Working through edits to a nanobody against a BFN domain-containing protein

The target is a BFN domain-containing protein; the sequence shown may be one domain of it.

Target: MAVRVKARVRSGGNEIIGYALVNSGYETDSPELLVPSEMAEALGVYPNVKEAVVERYRAVGGSEVRMLRLREAGEVEVLAEGRSSQPVRCDLVVSEGEDELIISDKLASKLGIVIIDPGEGVWCFRDELGKRERR

Starting nanobody, numbered sequentially from its first residue: QVQLQESGGGLVQPGGSLRLSCAASGDVFSIILMGWYRQSPGKQRELVATINSGGNPYHVYSVKGRFTISRENAKNAWYLQMNSLKPEDTGVYYCHAKDRDLERSWGQGTQVTVSS

Folding the sequences together gives this model.
Amino acid sequence: MAVRVKARVRSGGNEIIGYALVNSGYETDSPELLVPSEMAEALGVYPNVKEAVVERYRAVGGSEVRMLRLREAGEVEVLAEGRSSQPVRCDLVVSEGEDELIISDKLASKLGIVIIDPGEGVWCFRDELGKRERR
Amino acid sequence: QVQLQESGGGLVQPGGSLRLSCAASGDVFSIILMGWYRQSPGKQRELVATINSGGNPYHVYSVKGRFTISRENAKNAWYLQMNSLKPEDTGVYYCHAKDRDLERSWGQGTQVTVSS
């Protein structure tokens, strides 16, 4: 079990809602959200990619994976019981091989997410530390 | 090779409900993402909802709170529960699967018509 948060993702007047994996091992230079291609289609940003940057990543084992980066194309809001995060602008990184939304470390930090117990999926907002836990 | 078969479409009044079913056969263990798309006349096919192998659902905003995707692993099936239907929901609904090799499979489509 891992930390997943309910997210509202917006781009260009379109939006989707669902749980995103918070992956602290997804280390980035800027806030970004990994987006399966089907959800990127629903957001209106795929496959008609006019301003995308093709990026290469090295997977475990050394193989090369290519993804499409859409700079500053998305906005993410964490939806929780009784409140929500501030919206955070981020890059959208589109992958055909992924099947869920994945929040990078920088995006999680900007959203105010604190991982308390990754094995039990326990987290809180930064301003709730020591006061409230969420699942 | 995955084959998909939809059922559950029909004619319904505004405010009504329908439940669509998709049954998968063939190489079902290769499926990583399951979904529903719809197509209105004169428009492109659009995503309605997806659910991954781990059971995490996603919905487009226009159906939030009204439609729910779910899955039944034992039957290799997934469903779309459609409540509070509006005339704008009229269209052909297609079940969809993406496999581990990134190949997409589609059903033949089932008509949903919302009118008085």

Every structure described here is a model's prediction, and each edit's effect is inferred from how that model scores the interface; nothing was measured in a laboratory.

Trial 1. Problem: L33 sits in CDR1 of the binder, and the starting design is the reference. What does L33->N do?

Solution: The edit is predicted to be helpful, and L33->N joins the reference. L33 packs against the target's E38; N33 only grazes E38 and D99. Elsewhere, the binder's S53 gains an H-bond to D99, K98 gains one to S37, and Y61 packs on R8. A likely reason is that a greasy leucine has little to offer a charged glutamate, so a small polar residue suits the spot better.

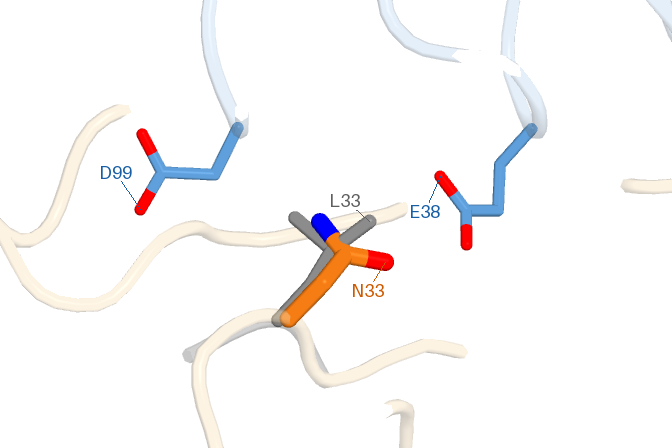
L33->N in close-up, old side chain gray and new one orange, with the target's E38 and D99 in blue. Throughout, dashed lines are the polar contacts of just the one model drawn; the text counts only contacts that most of the models share.

Trial 2. Problem: Y58 is a large aromatic residue in CDR2. Can a small polar one replace it, as Y58->N?

Solution: No, this edit comes out behind in the prediction, and the reference stays as it was. Y58 packs on the target's G18, Y19, M39, E100 and L101, and H-bonds to the backbone of Y19 and L101. N58 keeps only G18, M39 and the bond to Y19's backbone. The binder's Y61 also loses its backbone pairing with E15 and its packing on R8. Asparagine is probably too small to cover the same surface.

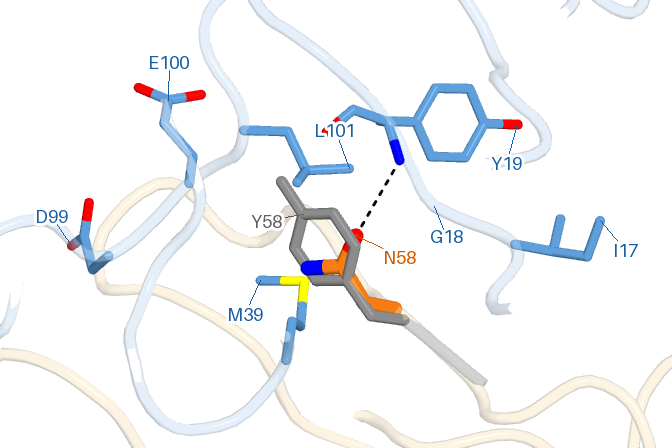
Y58->N, with the target's I17, G18, Y19, M39, D99, E100 and L101.

Trial 3. Problem: Next door in CDR2 is H59. What follows from a long, positively charged side chain here, H59->R?

Solution: H59->R is predicted to be very harmful, so H59 stays in the reference. The backbone pairing between residue 59 and the target's I17 survives, but R59 now lies close to K6, another positive charge. Y61 also loses its packing on R8. Repulsion between the two like charges is a plausible cause.

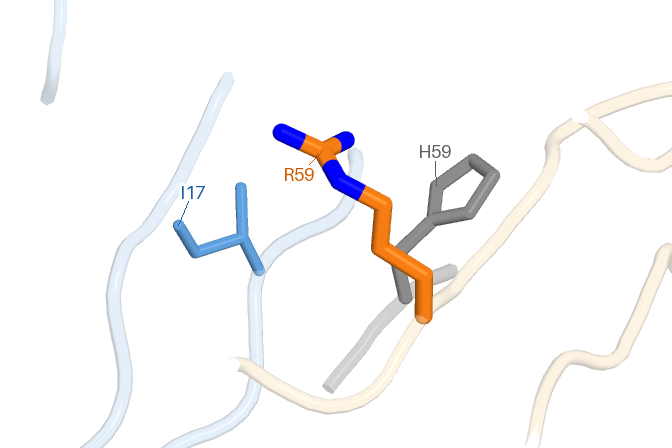
H59->R beside the target's I17.

Trial 4. Problem: K98 is a lysine in CDR3. Could an aromatic ring do its job, as K98->Y?

Solution: Far from it: the prediction puts this edit a long way behind, and the reference keeps K98. That lysine forms a salt bridge with the target's E38 and packs on it, and H-bonds to S37 and to the backbone of E96. With Y98 the model settles on no reliable placement, so its new contacts can't be read. Tyrosine carries no positive charge to pair with E38, which may be the main loss.

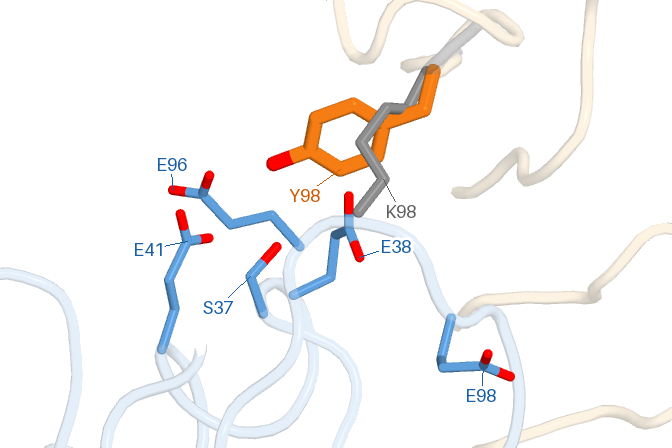
K98->Y laid onto the earlier design's pose, near the target's S37, E38, E41, E96 and E98.

Trial 5. Problem: R104, also in CDR3, is positively charged. Is a polar but neutral residue enough, as R104->Q?

Solution: R104->Q is predicted to be very harmful, and the reference is unchanged. R104 makes a salt bridge with the target's E41. Glutamine has no charge with which to make one, a likely reason for the drop, though here too the predicted placement is too uncertain to show what Q104 does instead.

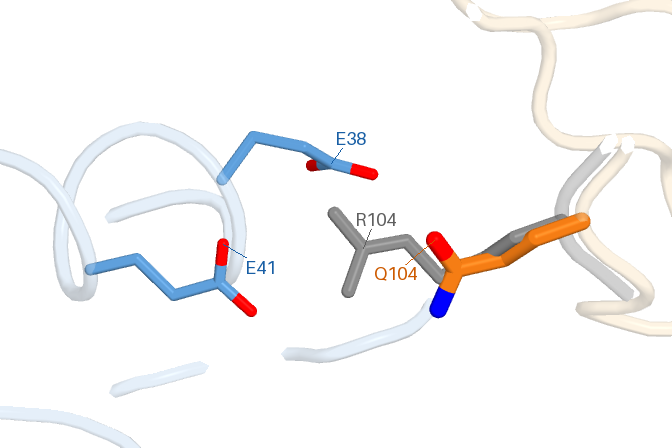
R104->Q, with the target's E38 and E41.

Trial 6. Problem: Two edits arrive together, I32->A in CDR1 and G54->N in CDR2. What does the pair do?

Solution: The pair comes out ahead in the prediction, and both edits enter the reference. I32 lightly touches the target's G97 and D99, while A32 touches only D99. G54 has no steady contact; N54 brushes R4 and E100. The binder's S53 gains an H-bond from its backbone to D99. These changes are too slight to explain the gain with confidence, and the trial can't say which edit earns it.

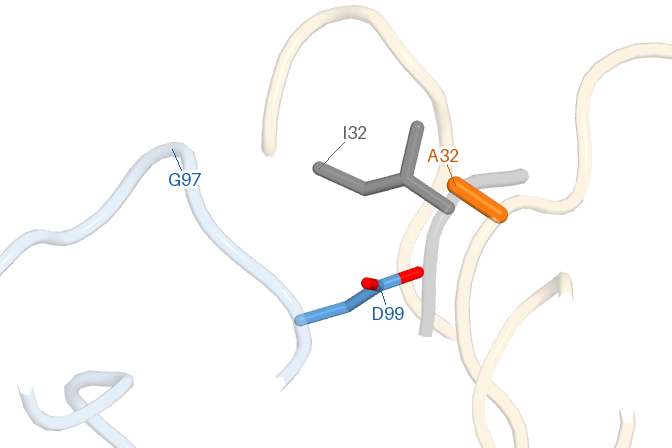
I32->A, with the target's G97 and D99.

Trial 7. Problem: The reference now carries N33, A32 and N54. Does K98->Y fare differently against this background?

Solution: It doesn't; the edit is again predicted to be very harmful, and K98 remains. The lysine's salt bridge and packing with the target's E38, and its H-bonds to S37 and the backbone of E96, are all at stake. Once more no trustworthy placement emerges for Y98. The missing positive charge remains the simplest explanation.

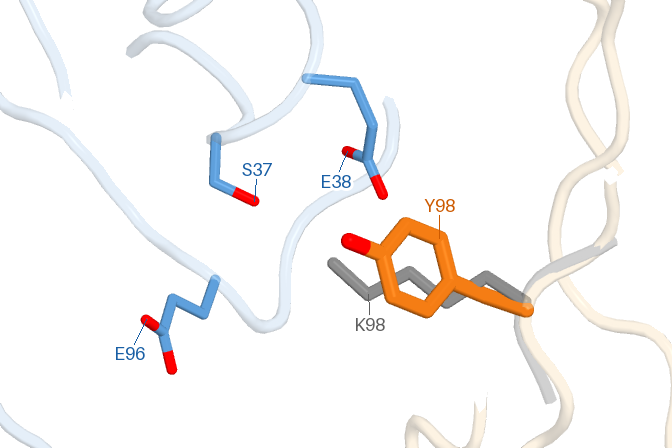
K98->Y laid onto the earlier design's pose, near the target's S37, E38 and E96.

Trial 8. Problem: Phenylalanine is a ring without tyrosine's hydroxyl. How does K98->F do?

Solution: Very poorly: it falls far behind in the prediction, leaving the reference alone. F98 can form neither the salt bridge to the target's E38 nor the side-chain H-bonds to S37 and the backbone of E96. Its placement is also unreliable. Losing both charge and polarity fits the result.

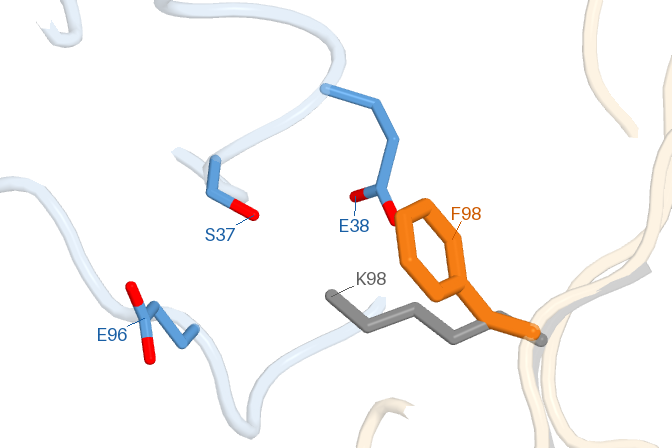
K98->F laid onto the earlier design's pose, near the target's S37, E38 and E96.

Trial 9. Problem: Back in CDR2, what happens when residue 59 becomes aromatic and uncharged, as H59->F?

Solution: H59->F is predicted to be helpful and becomes part of the reference. Its listed contact is the same before and after: a backbone-to-backbone H-bond with the target's I17, which doesn't depend on the side chain. The contacts therefore leave the gain unexplained. What can be said is that phenylalanine, unlike arginine, brings no positive charge near K6.

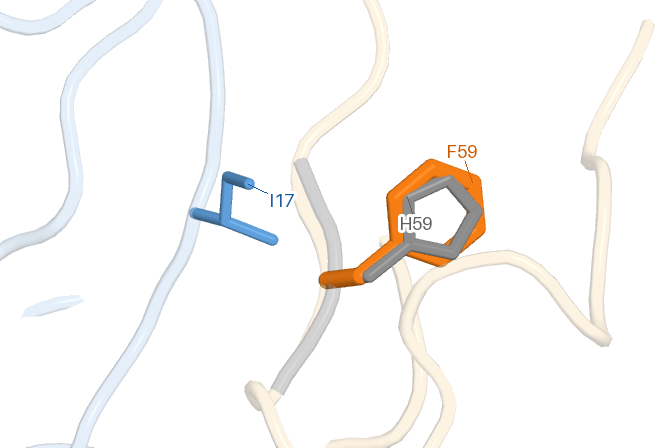
H59->F beside the target's I17.

Trial 10. Problem: With F59 in place, what does K98->Y do?

Solution: The edit is still predicted to be very harmful, and the reference holds. This time the model does place the side chain, and Y98 packs on the target's E38. Gone are the salt bridge to E38 and the H-bonds to S37 and the backbone of E96. Touching a glutamate probably doesn't make up for failing to neutralize it.

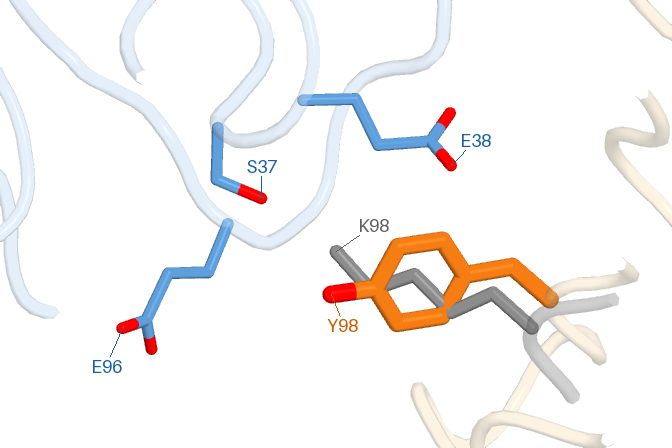
K98->Y, with the target's S37, E38 and E96.

Trial 11. Problem: H96 is in CDR3, on the same loop as K98. Is a further lysine useful, as H96->K?

Solution: H96->K comes out behind in the prediction, so H96 stays. The histidine barely meets the target's E38, whereas K96 forms a salt bridge with it, and the binder's R104 gains one with the target's E96. Against that, Y37 loses its H-bond to E41 and K98 loses its H-bond to S37. Perhaps the new charge pairs cost more than they bring by disturbing contacts already in place.

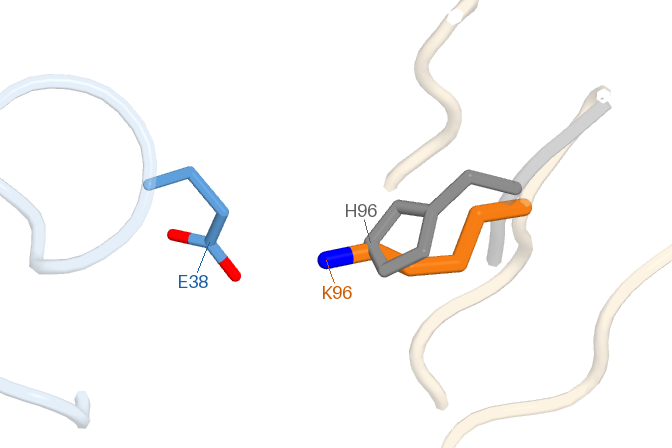
H96->K, with the target's E38.

Trial 12. Problem: Two edits are made at once, Y58->S in CDR2 and R104->K in CDR3. Can smaller polar and like-charged substitutes serve?

Solution: Together they are predicted to be harmful, and neither is kept. S58 packs only on the target's M39, losing Y58's other packing and both backbone H-bonds. K104 scarcely reaches E41, so the salt bridge goes even though the positive charge remains. New packing by N33 on D99, and by N56 and P57 on Y19, doesn't make up the difference. Serine's small size is a likely part of the loss, but the two edits can't be separated.

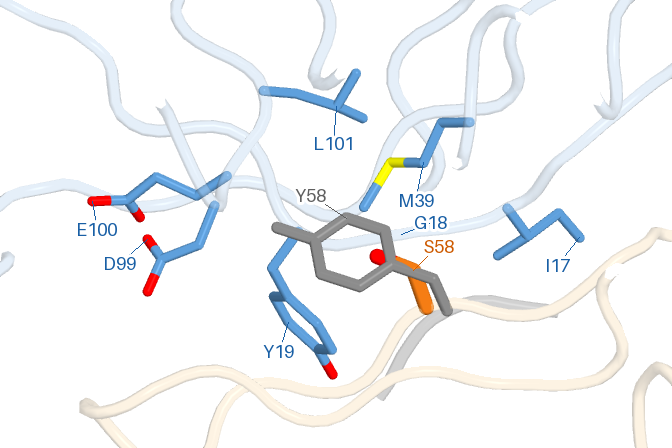
Y58->S, with the target's I17, G18, Y19, M39, D99, E100 and L101.

Trial 13. Problem: N52 is a neutral polar residue in CDR2. What does a negative charge do there, as N52->E?

Solution: N52->E is predicted to be very harmful, and N52 is retained. N52 packs on the target's D99 and H-bonds to its backbone. E52 packs on D99 and E100 but loses that H-bond, and its negative charge sits close to two others. Repulsion is the likely reason.

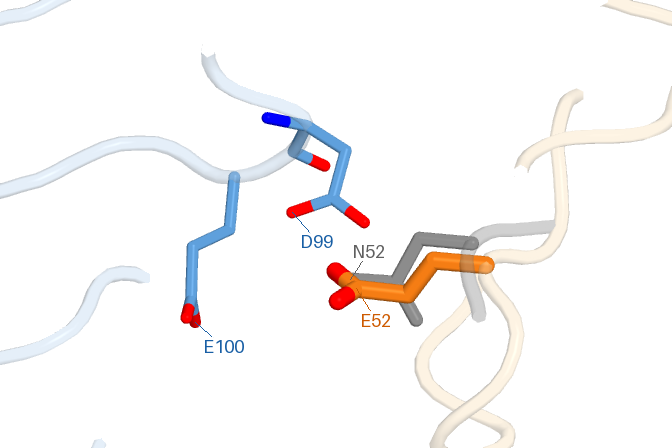
N52->E, with the target's D99 and E100.

Trial 14. Problem: Y58->F keeps the ring in CDR2 but drops its hydroxyl; L102->G strips a side chain from CDR3. How does the pair fare?

Solution: It lands far behind in the prediction, and the reference is untouched. F58 packs on the target's G18 and M39 but loses Y19, E100, L101 and both backbone H-bonds. G102 only skims E96, where L102 packs. S53's backbone H-bond to D99 disappears too, despite new contacts from N33 to E38 and D99 and from K98 to the backbone of E98. Phenylalanine can't replace the tyrosine hydroxyl's H-bonding, a plausible contributor, but the blame can't be divided between the edits.

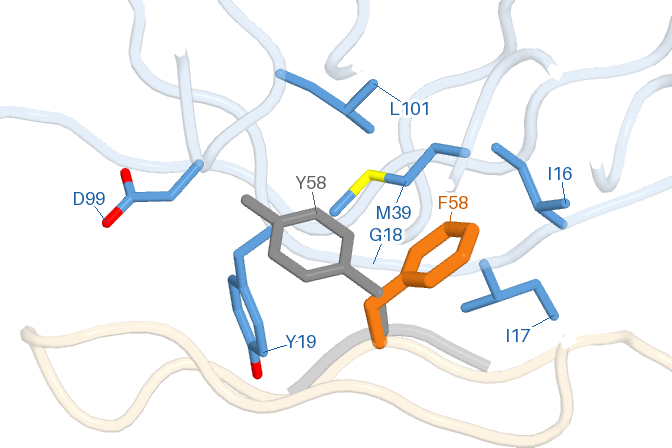
Y58->F, with the target's I16, I17, G18, Y19, M39, D99 and L101.

Trial 15. Problem: What if residue 58 is simply greasy, as Y58->L?

Solution: This edit is predicted to be very harmful, and Y58 remains. L58 still packs on the target's G18, M39 and L101, but not on Y19 or E100, and makes neither backbone H-bond. S53 loses its backbone H-bond to D99, while L47 gains packing on E38. Leucine is greasy but has no polar group, which probably explains much of the loss.

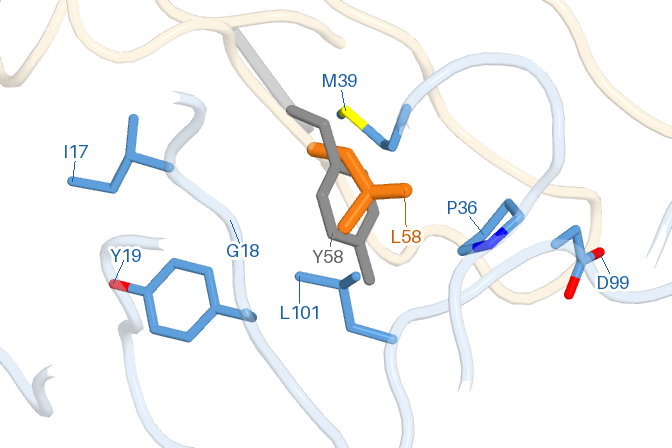
Y58->L, with the target's I17, G18, Y19, P36, M39, D99 and L101.

Trial 16. Problem: In CDR3, does a slightly smaller greasy residue matter, as L102->V?

Solution: L102->V is predicted to be harmless, with no clear gain, so L102 stays. Both side chains pack on the target's E96, and V102 adds V65. N33 also picks up packing on D99. The two residues are similar in character, which fits the near-tie.

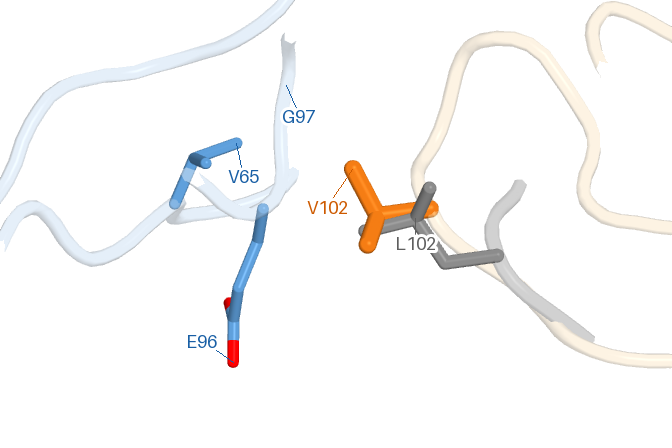
L102->V, with the target's V65, E96 and G97.

Trial 17. Problem: N33->E in CDR1 and S53->N in CDR2 are made together. What is the effect?

Solution: The pair is predicted to be very harmful, and the reference keeps N33 and S53. E33 puts a negative charge near the target's E38. N53 merely touches D99, where S53 makes H-bonds through both its side chain and its backbone. Like-charge repulsion at E33 may contribute, but each edit's share is unknown.

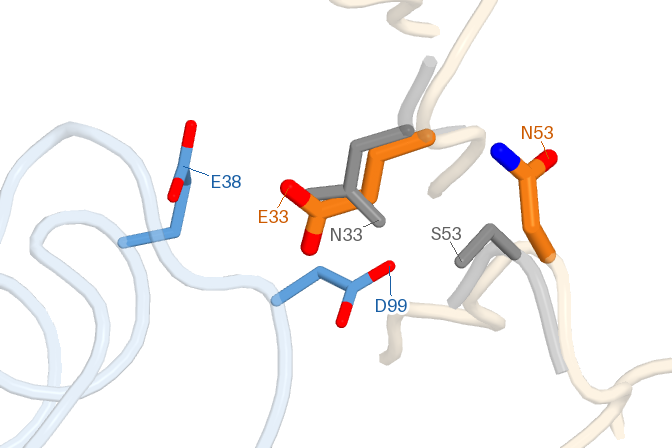
N33->E and S53->N, with the target's E38 and D99.

Trial 18. Problem: What if residue 33 is small, polar and uncharged, but not asparagine, as N33->T?

Solution: N33->T is predicted to be harmless, about level with the reference, which doesn't change. N33 lightly touches the target's E38, and T33 lightly touches D99. Both are small and neutral, so a similar result is unsurprising.

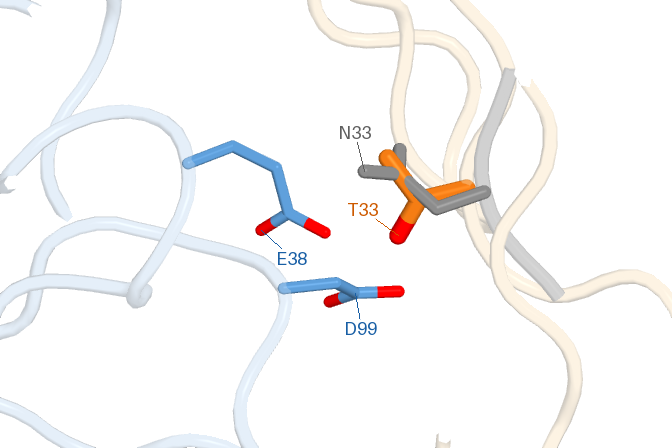
N33->T, with the target's E38 and D99.

The overall best is the reference set in trial 9, carrying L33->N, I32->A, G54->N and H59->F. It is predicted to be far better than the start.

Final design: QVQLQESGGGLVQPGGSLRLSCAASGDVFSIANMGWYRQSPGKQRELVATINSNGNPYFVYSVKGRFTISRENAKNAWYLQMNSLKPEDTGVYYCHAKDRDLERSWGQGTQVTVSS

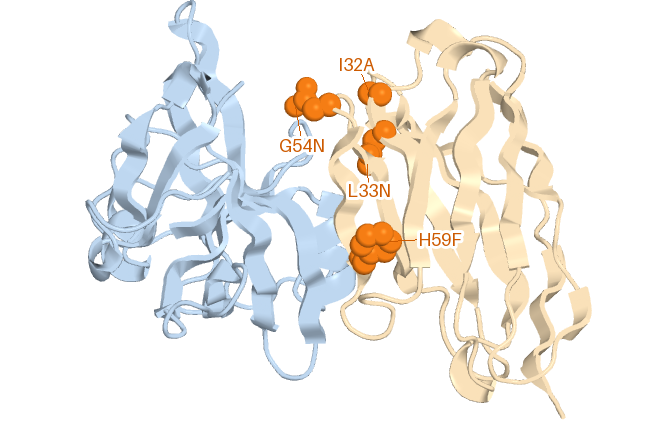
The whole final complex, target pale blue and binder pale orange, with side chains that differ from the start as orange spheres.

What does this target want from a binder? The predictions favor positive charge facing its acidic patch. Keep lysine at 98, for E38: neither aromatic tried there comes close. Keep arginine at 104, for E41: neutral glutamine fails, and lysine does poorly, though only alongside Y58->S. More charge isn't automatically better, as H96->K shows.

Position 58 favors tyrosine, which combines broad packing with H-bonds to the backbone of Y19 and L101. Asparagine and leucine each fall short alone; serine and phenylalanine do so only in pairs.

Near D99 and E100, avoid negative charge: N52 suits its place, and glutamate there is strongly disfavored. S53 is worth keeping for its H-bonds to D99, though its replacement was tried only with another edit. At 33, small neutral polar residues look best; glutamate looks risky, on paired evidence. At 59, phenylalanine is favored and arginine, near K6, is not. At 102, leucine and valine serve equally, while glycine is doubtful, again from a pair.